The target is ribosomal RNA large subunit methyltransferase H, a bacterial enzyme that methylates 23S ribosomal RNA. The site of interest is a largely hydrophobic surface formed by helices and an adjoining loop, with polar and charged residues around its rim.

Target sequence: MNITLITVGKLKEKYLKDAVNEYAKRLQKYCKLNIIELQDEKTPEKASLKEEKLIKEKEGEKILSSIKDNSYVVSMDLKGKMFSSEEFSAFIDDLGVRGNSSIDFVIGGSLGLSDAVLARANYKLCFSKMTFPHQLFRVMLLEQVYRAFRISRGEPYHK

The starting design is a helical minibinder of 63 residues: QSVYDELRRVLKEMNPEERESFLRIIQVFEEMGMDPESMELMIRILIEMYRNGQFDGFFRDSQ

The binder's second helix lays I25, V28, F29 and M32 across a patch that includes target F132, L136 and M140. Its third helix runs from target R26 and Y23 to Y15, and F58 in its fourth helix rests on target P133. Every structure and binding effect described here is a computational prediction rather than a measurement. Each step applies one or more edits to the best design so far, called the template.

## Step 1: S62→N

The predicted affinity with S62→N shows no real departure from that of the template. In the fourth helix, binder S62 only grazes target T131, whereas the longer asparagine forms a hydrogen bond to the backbone of target F132. A new hydrogen bond need not bring a net gain, since both partners must give up bonds to water. The edit is not kept.

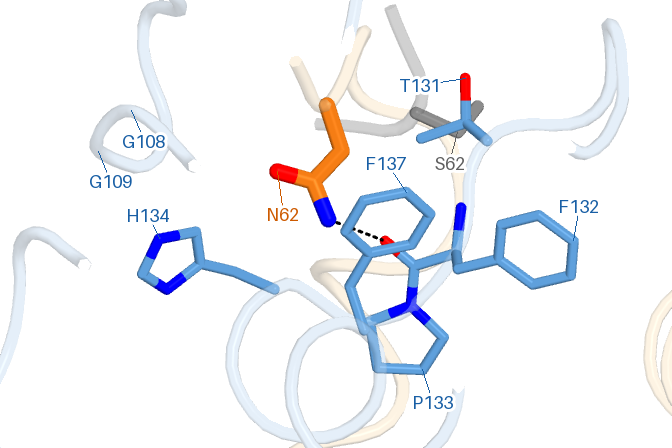
S62→N, with the old binder laid onto the new pose, showing the old side chain in gray, the new one in orange and target residues including T131, F132 and P133 in blue. Each close-up shows one of several predicted models, with close polar atoms joined by dashes; the text follows the consensus of the predictions, so the two can differ.

## Step 2: F29→N, S38→N and S62→Q

Predicted binding after F29→N, S38→N and S62→Q is far weaker. In the template, binder F29 lies against target L136 and M140, binder S38 hydrogen-bonds to target Y23 and touches E143, and binder S62 makes only glancing contact. The variant cannot be placed reliably on the target. Trading an aromatic ring for an amide on a hydrophobic patch is plausibly costly, but this step cannot separate the three edits. The template stands.

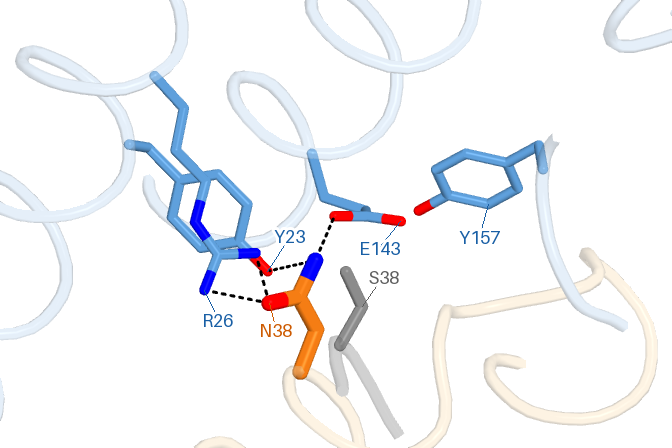
S38→N, one of the three edits, with target Y23, R26, E143 and Y157.

## Step 3: S38→N

Assessed with S38→N alone, the binder is predicted to underperform the template by a wide margin. Again no dependable bound structure emerges, so this edit is enough to cause a loss like the previous one. Serine, early in the third helix, offers target Y23 a hydroxyl while taking little room beside target E143. Asparagine is also polar, but may be too large for that space. Serine stays.

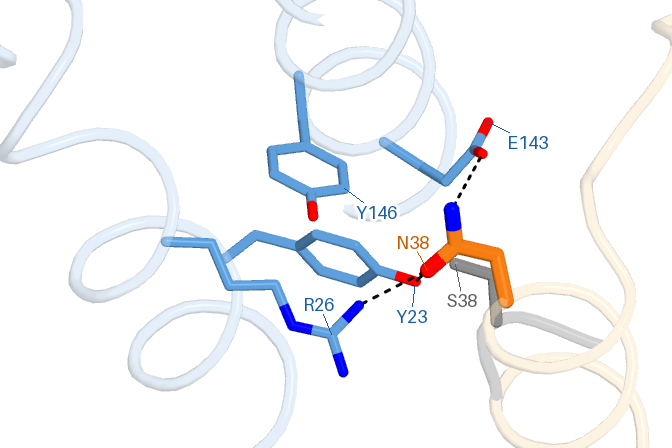
S38→N among target Y23, R26, E143 and Y146.

## Step 4: L41→I

When L41→I is introduced into the template, predicted binding improves. Both isomers rest against target Y23, but binder I45, one turn along the third helix, gains a contact with target V139. Isoleucine branches closer to the backbone than leucine, and this change of shape may let the helix settle more snugly. The variant becomes the template.

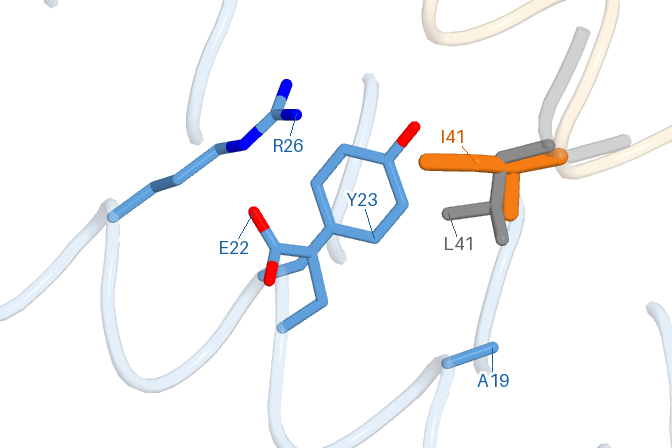
L41→I beside target A19, E22, Y23 and R26.

## Step 5: M49→E, F58→I and S62→N

With M49→E, F58→I and S62→N, the binder is expected to hold the target more firmly. In the third helix, M49 lies against target Y15, L16 and P133. Glutamate gives up L16, keeps the other contacts and adds a hydrogen bond to Y15. Binder I58 covers target T131, F132 and P133 as phenylalanine does, while binder N62 brushes target M130 and T131.

Nearby, binder N52 replaces Q54 as a hydrogen-bond partner of target Y15, and binder D61 meets target T131. The new polar arrangement around the tyrosine may explain the gain, although no single edit can be credited. All three enter the template.

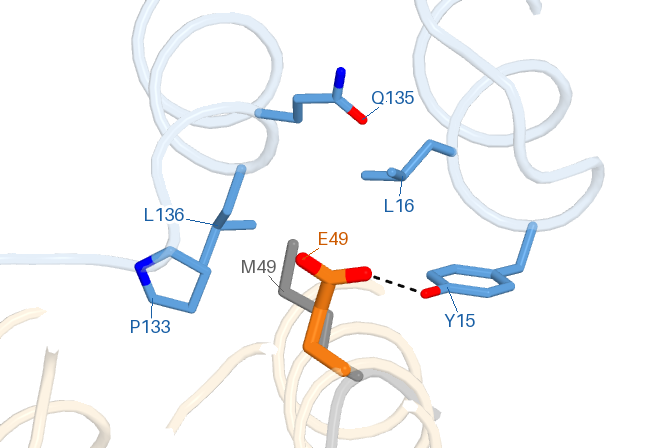
M49→E with target Y15, L16, P133, Q135 and L136.

## Step 6: S2→T, D5→E and E48→Q

Computed affinity with S2→T, D5→E and E48→Q is about level with the template's. Binder positions 2 and 5, near the amino terminus, make no lasting contact before or after. At position 48 in the third helix, glutamine leans on target Y15 just as glutamate does, suggesting that this contact needs no charge. None of the edits is retained.

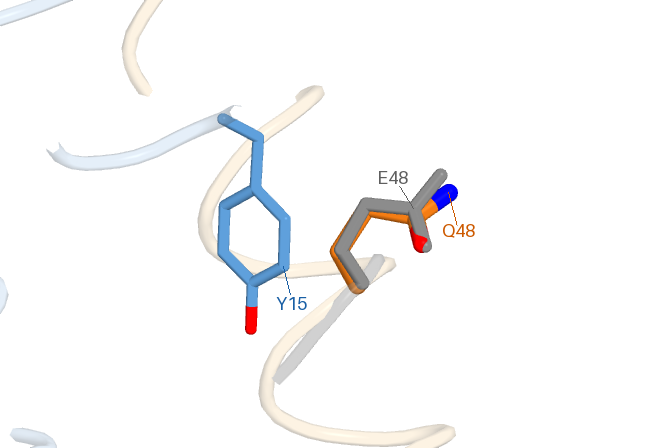
E48→Q next to target Y15.

## Step 7: I25→N

Modelled binding after I25→N is much weaker. Either side chain reaches from the second helix to target F132, but asparagine sets a polar amide against the ring, probably a poor substitute for a hydrocarbon surface. Farther away, binder D35 and P36 lose target H158 while binder V28 gains target M130, hinting at a shift in how the binder sits. The template keeps isoleucine.

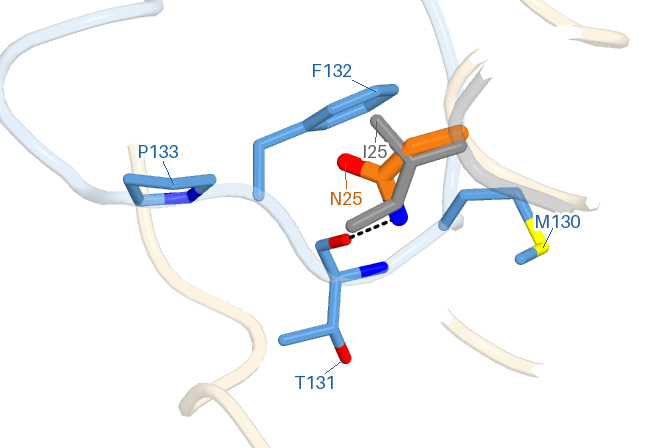
I25→N by target M130, T131, F132 and P133.

## Step 8: I41→S, F55→P and N62→H

Carrying I41→S, F55→P and N62→H, the binder falls far short of the template in predicted binding. Its placement is too uncertain for new contacts to be read. Serine removes the hydrophobic bulk that binder I41 presents to target Y23. Proline removes the ring that binder F55 rests on target P133, and also constrains the loop backbone. Histidine replaces a lightly engaged asparagine. Any of these could contribute, and all are discarded.

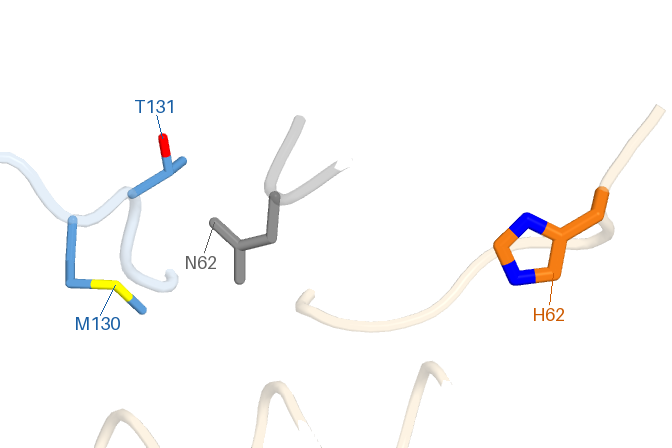
N62→H near target M130 and T131, with the variant laid onto the earlier design's pose.

## Step 9: M42→E

When M42→E is made in the template, predicted binding is greatly weakened. Binder M42 extends from the third helix into the middle of the site, among target Y23, V139, M140 and E143. The variant has no trustworthy bound arrangement. A likely reason is that glutamate would bury a negative charge in mostly nonpolar surroundings, close to the like charge of target E143. Methionine remains.

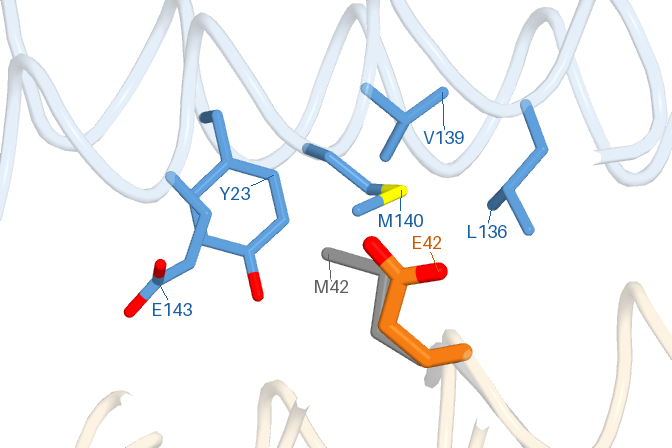
M42→E among target Y23, L136, V139, M140 and E143, with the variant laid onto the earlier design's pose.

## Step 10: E49→K

With E49→K, the binder is predicted to hold the target less firmly. Lysine still touches target P133 and finds a hydrogen bond to target Q135, but abandons both the packing and the hydrogen bond with target Y15. Binder N52 also loses its bond to that tyrosine, and binder I58 and D61 lose target P133 and T131, respectively. The new bond apparently cannot repay these losses, and the template is unchanged.

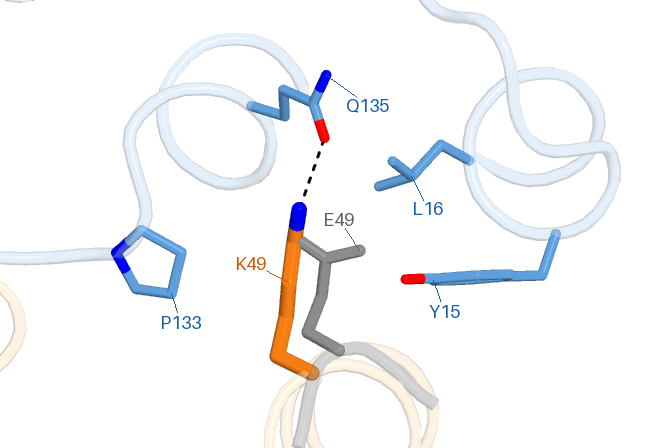
E49→K with target Y15, L16, P133 and Q135.

## Step 11: F29→W, E48→Q and G57→E

Predicted affinity with F29→W, E48→Q and G57→E declines sharply. Tryptophan keeps the contacts of binder F29 with target L136 and M140 and adds F132, but binder M34 loses target M140 and binder I45 loses target V139. Binder Q48 still touches target Y15, and loop position 57 stays clear of the target.

Since E48→Q is tolerated in step 6, the other edits are likelier causes. The larger ring may displace neighbouring contacts, or the loop may need glycine's flexibility. None is carried forward.

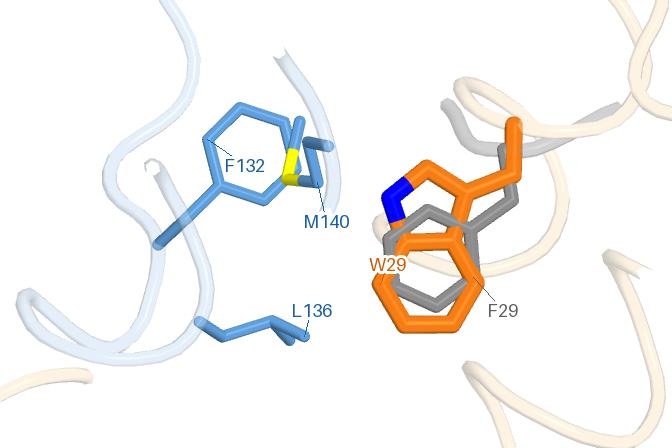
F29→W against target F132, L136 and M140.

## Step 12: E17→L

Computed binding after E17→L is stronger. Neither residue at this second-helix position makes sustained contact with the target, and the one change noted elsewhere is that binder S38 no longer touches target E143. The contacts do not explain the gain. Leucine favours helices and might stabilize the binder's own fold, but that is conjecture. The edit joins the template.

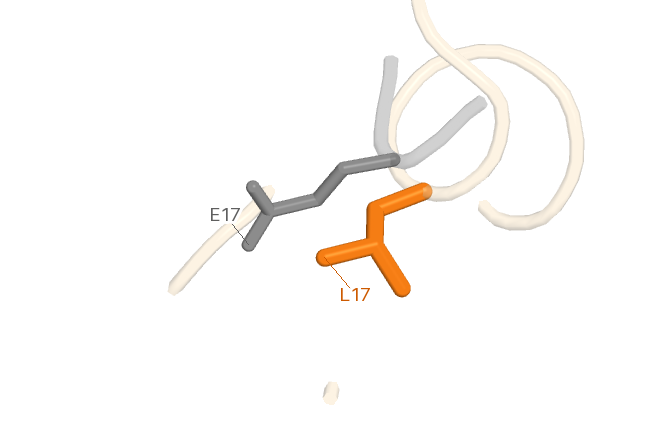
E17→L, with no target residue near enough to be drawn.

## Step 13: S38→N, E48→N and D61→T

Assessed with S38→N, E48→N and D61→T, the binder is predicted to perform far below the template. The original residues meet target Y23, Y15 and T131, respectively, while the variant's position on the target is uncertain. S38→N is severely damaging alone in step 3 and could account for this result, so little can be learned about its companions. All three are dropped.

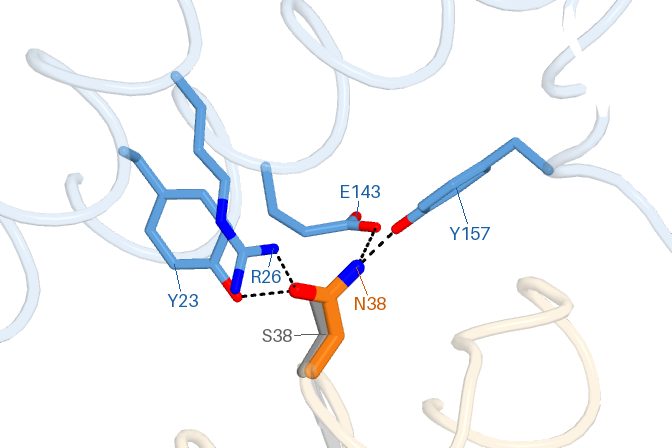
S38→N near target Y23, R26, E143 and Y157.

## Step 14: E49→Y

When E49→Y is introduced, modelled binding weakens severely. The new ring lies against target P133 and L136, giving up glutamate's hydrogen bond and packing with target Y15. Contacts change along the second helix too: binder I25 moves from target F132 to M130, and binder M32 loses a backbone hydrogen bond with target R147. Accommodating the ring seems to disturb the wider interface. Glutamate stays.

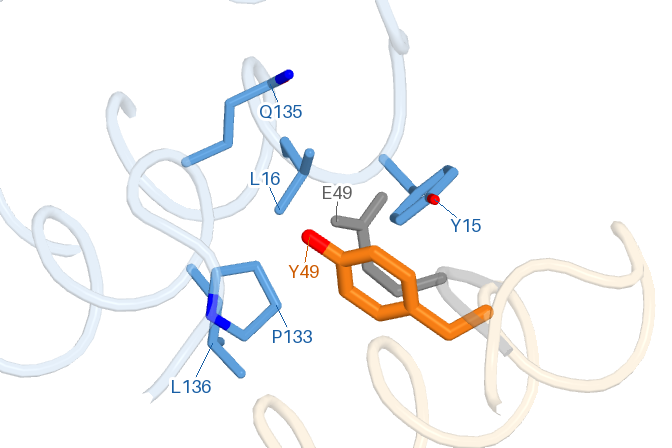
E49→Y among target Y15, L16, P133, Q135 and L136.

## Step 15: N62→E

With N62→E, the binder's predicted hold on the target loosens. In the current template, binder N62 sits against target M130 and T131 and hydrogen-bonds to the T131 backbone. Glutamate maintains none of this, and neighbouring binder D61 also loses target T131. A short, neutral amide that can both donate and accept hydrogen bonds may suit this loop better than a longer carboxylate. Asparagine is retained.

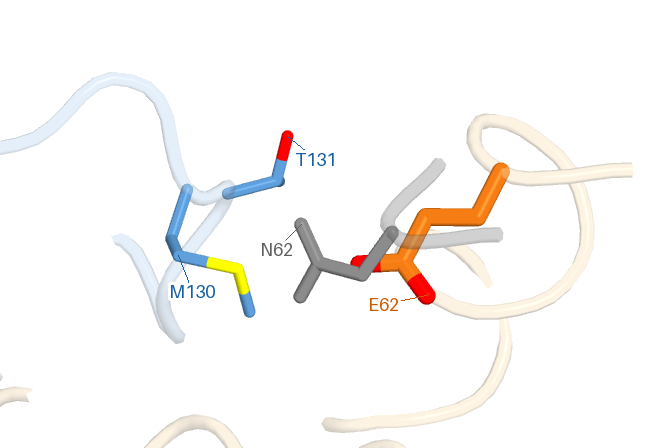
N62→E by target M130 and T131, with the old binder laid onto the new pose.

## Step 16: N52→F

Computed affinity with N52→F drops steeply from the template's. Phenylalanine still reaches target Y15 from the end of the third helix, but cannot form asparagine's hydrogen bond. Binder N62 also loses its contact with target M130 and its bond to the target T131 backbone. Aromatic packing appears to be a poor replacement for a polar partner here, and the edit is set aside.

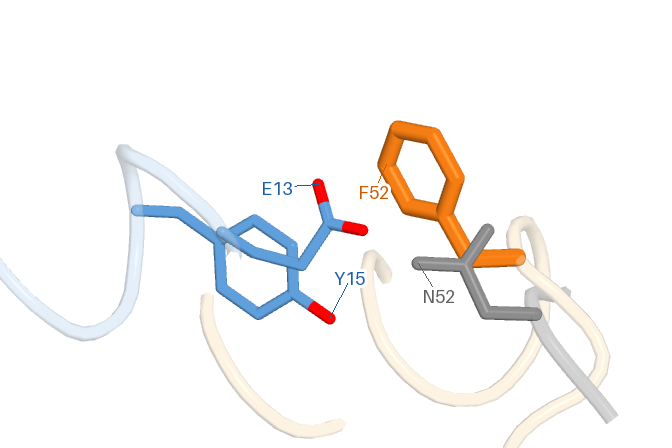
N52→F beside target E13 and Y15.

## Step 17: I25→F

Predicted binding after I25→F is about the same. Where isoleucine touches target F132, phenylalanine also reaches M130 and T131. However, binder F29, L46 and I58 lose target L136, P133 and F132, respectively, so the changes may cancel. Together with step 7, this suggests that position 25 depends more on hydrophobicity than on exact size. The template keeps I25.

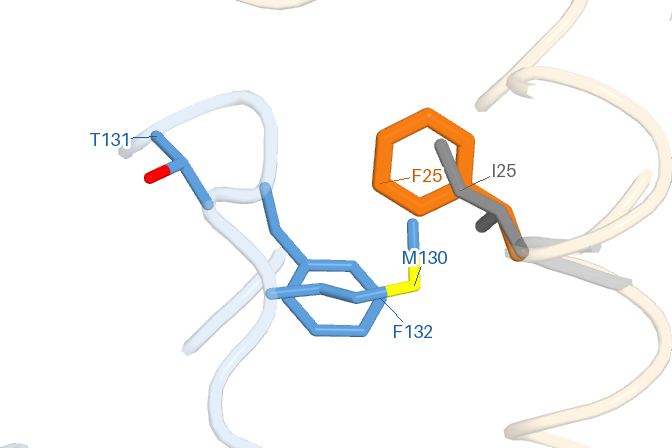
I25→F against target M130, T131 and F132.

## Step 18: E48→M

Given E48→M, the binder is expected to perform much like the template. Methionine rests on target Y15, as glutamate and glutamine do. All three begin with an unbranched stretch of methylene groups, which may be all this contact requires. The edit is not adopted.

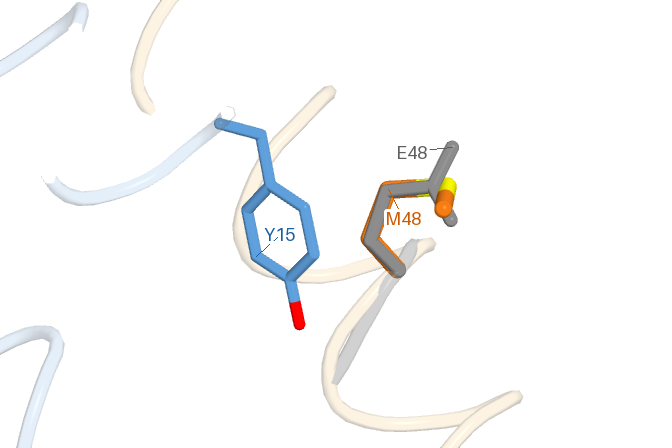
E48→M next to target Y15.

## Step 19: E49→F

When E49→F is placed in the template, predicted binding becomes far weaker. Phenylalanine nestles against target Y15, L16, P133 and L136, but the hydrogen bond to Y15 disappears. Binder F29 also loses target F132, and binder L46 loses target P133. As with tyrosine, a bulky ring seems to cost a useful polar interaction while unsettling other contacts. The template stands.

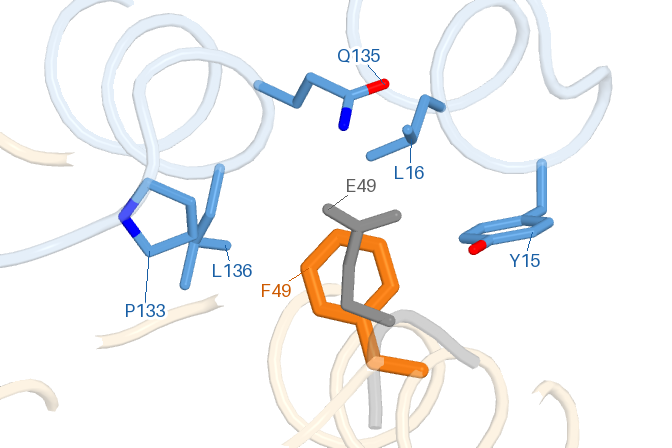
E49→F with target Y15, L16, P133, Q135 and L136.

## The resulting design

The best design overall is the template established in step 12: QSVYDELRRVLKEMNPLERESFLRIIQVFEEMGMDPESMEIMIRILIEEYRNGQFDGIFRDNQ

It carries E17→L, L41→I, M49→E, F58→I and S62→N. Its predicted binding is far better than that of the starting design, and its interface is modelled with confidence.

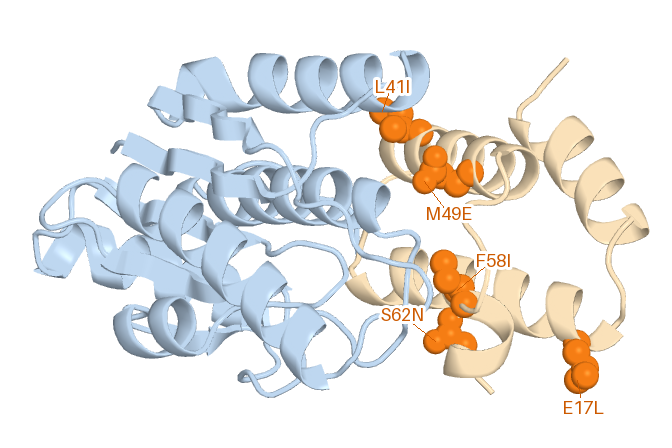
The whole final complex, with the target in pale blue, the binder in pale orange and the side chains that differ from the start as orange spheres.

## What the target wants from a binder

The predictions favour a hydrophobic centre. Binder M42 sits among target Y23, V139 and M140, with binder F29, M32, I45 and L46 covering the adjoining surface, although of these only M42 is tested alone. Binder position 25 needs a nonpolar side chain against target F132, and position 41 does better with isoleucine than leucine against target Y23.

Around this centre, the predictions favour particular polar partners: a small serine at binder position 38 for target Y23, glutamate at 49 and asparagine at 52 for target Y15, and asparagine over glutamate at 62 for the target loop around T131. Binder position 48 tolerates glutamate, glutamine or methionine, and leucine at 17 helps for reasons the contacts do not reveal.

The changes to avoid in the binder are a negative charge at 42, asparagine at 25 or 38, lysine at 49, and aromatic rings at 49 or 52. At the rim of this site, the predictions favour keeping the hydrogen bonds to the target's tyrosines over adding hydrophobic bulk.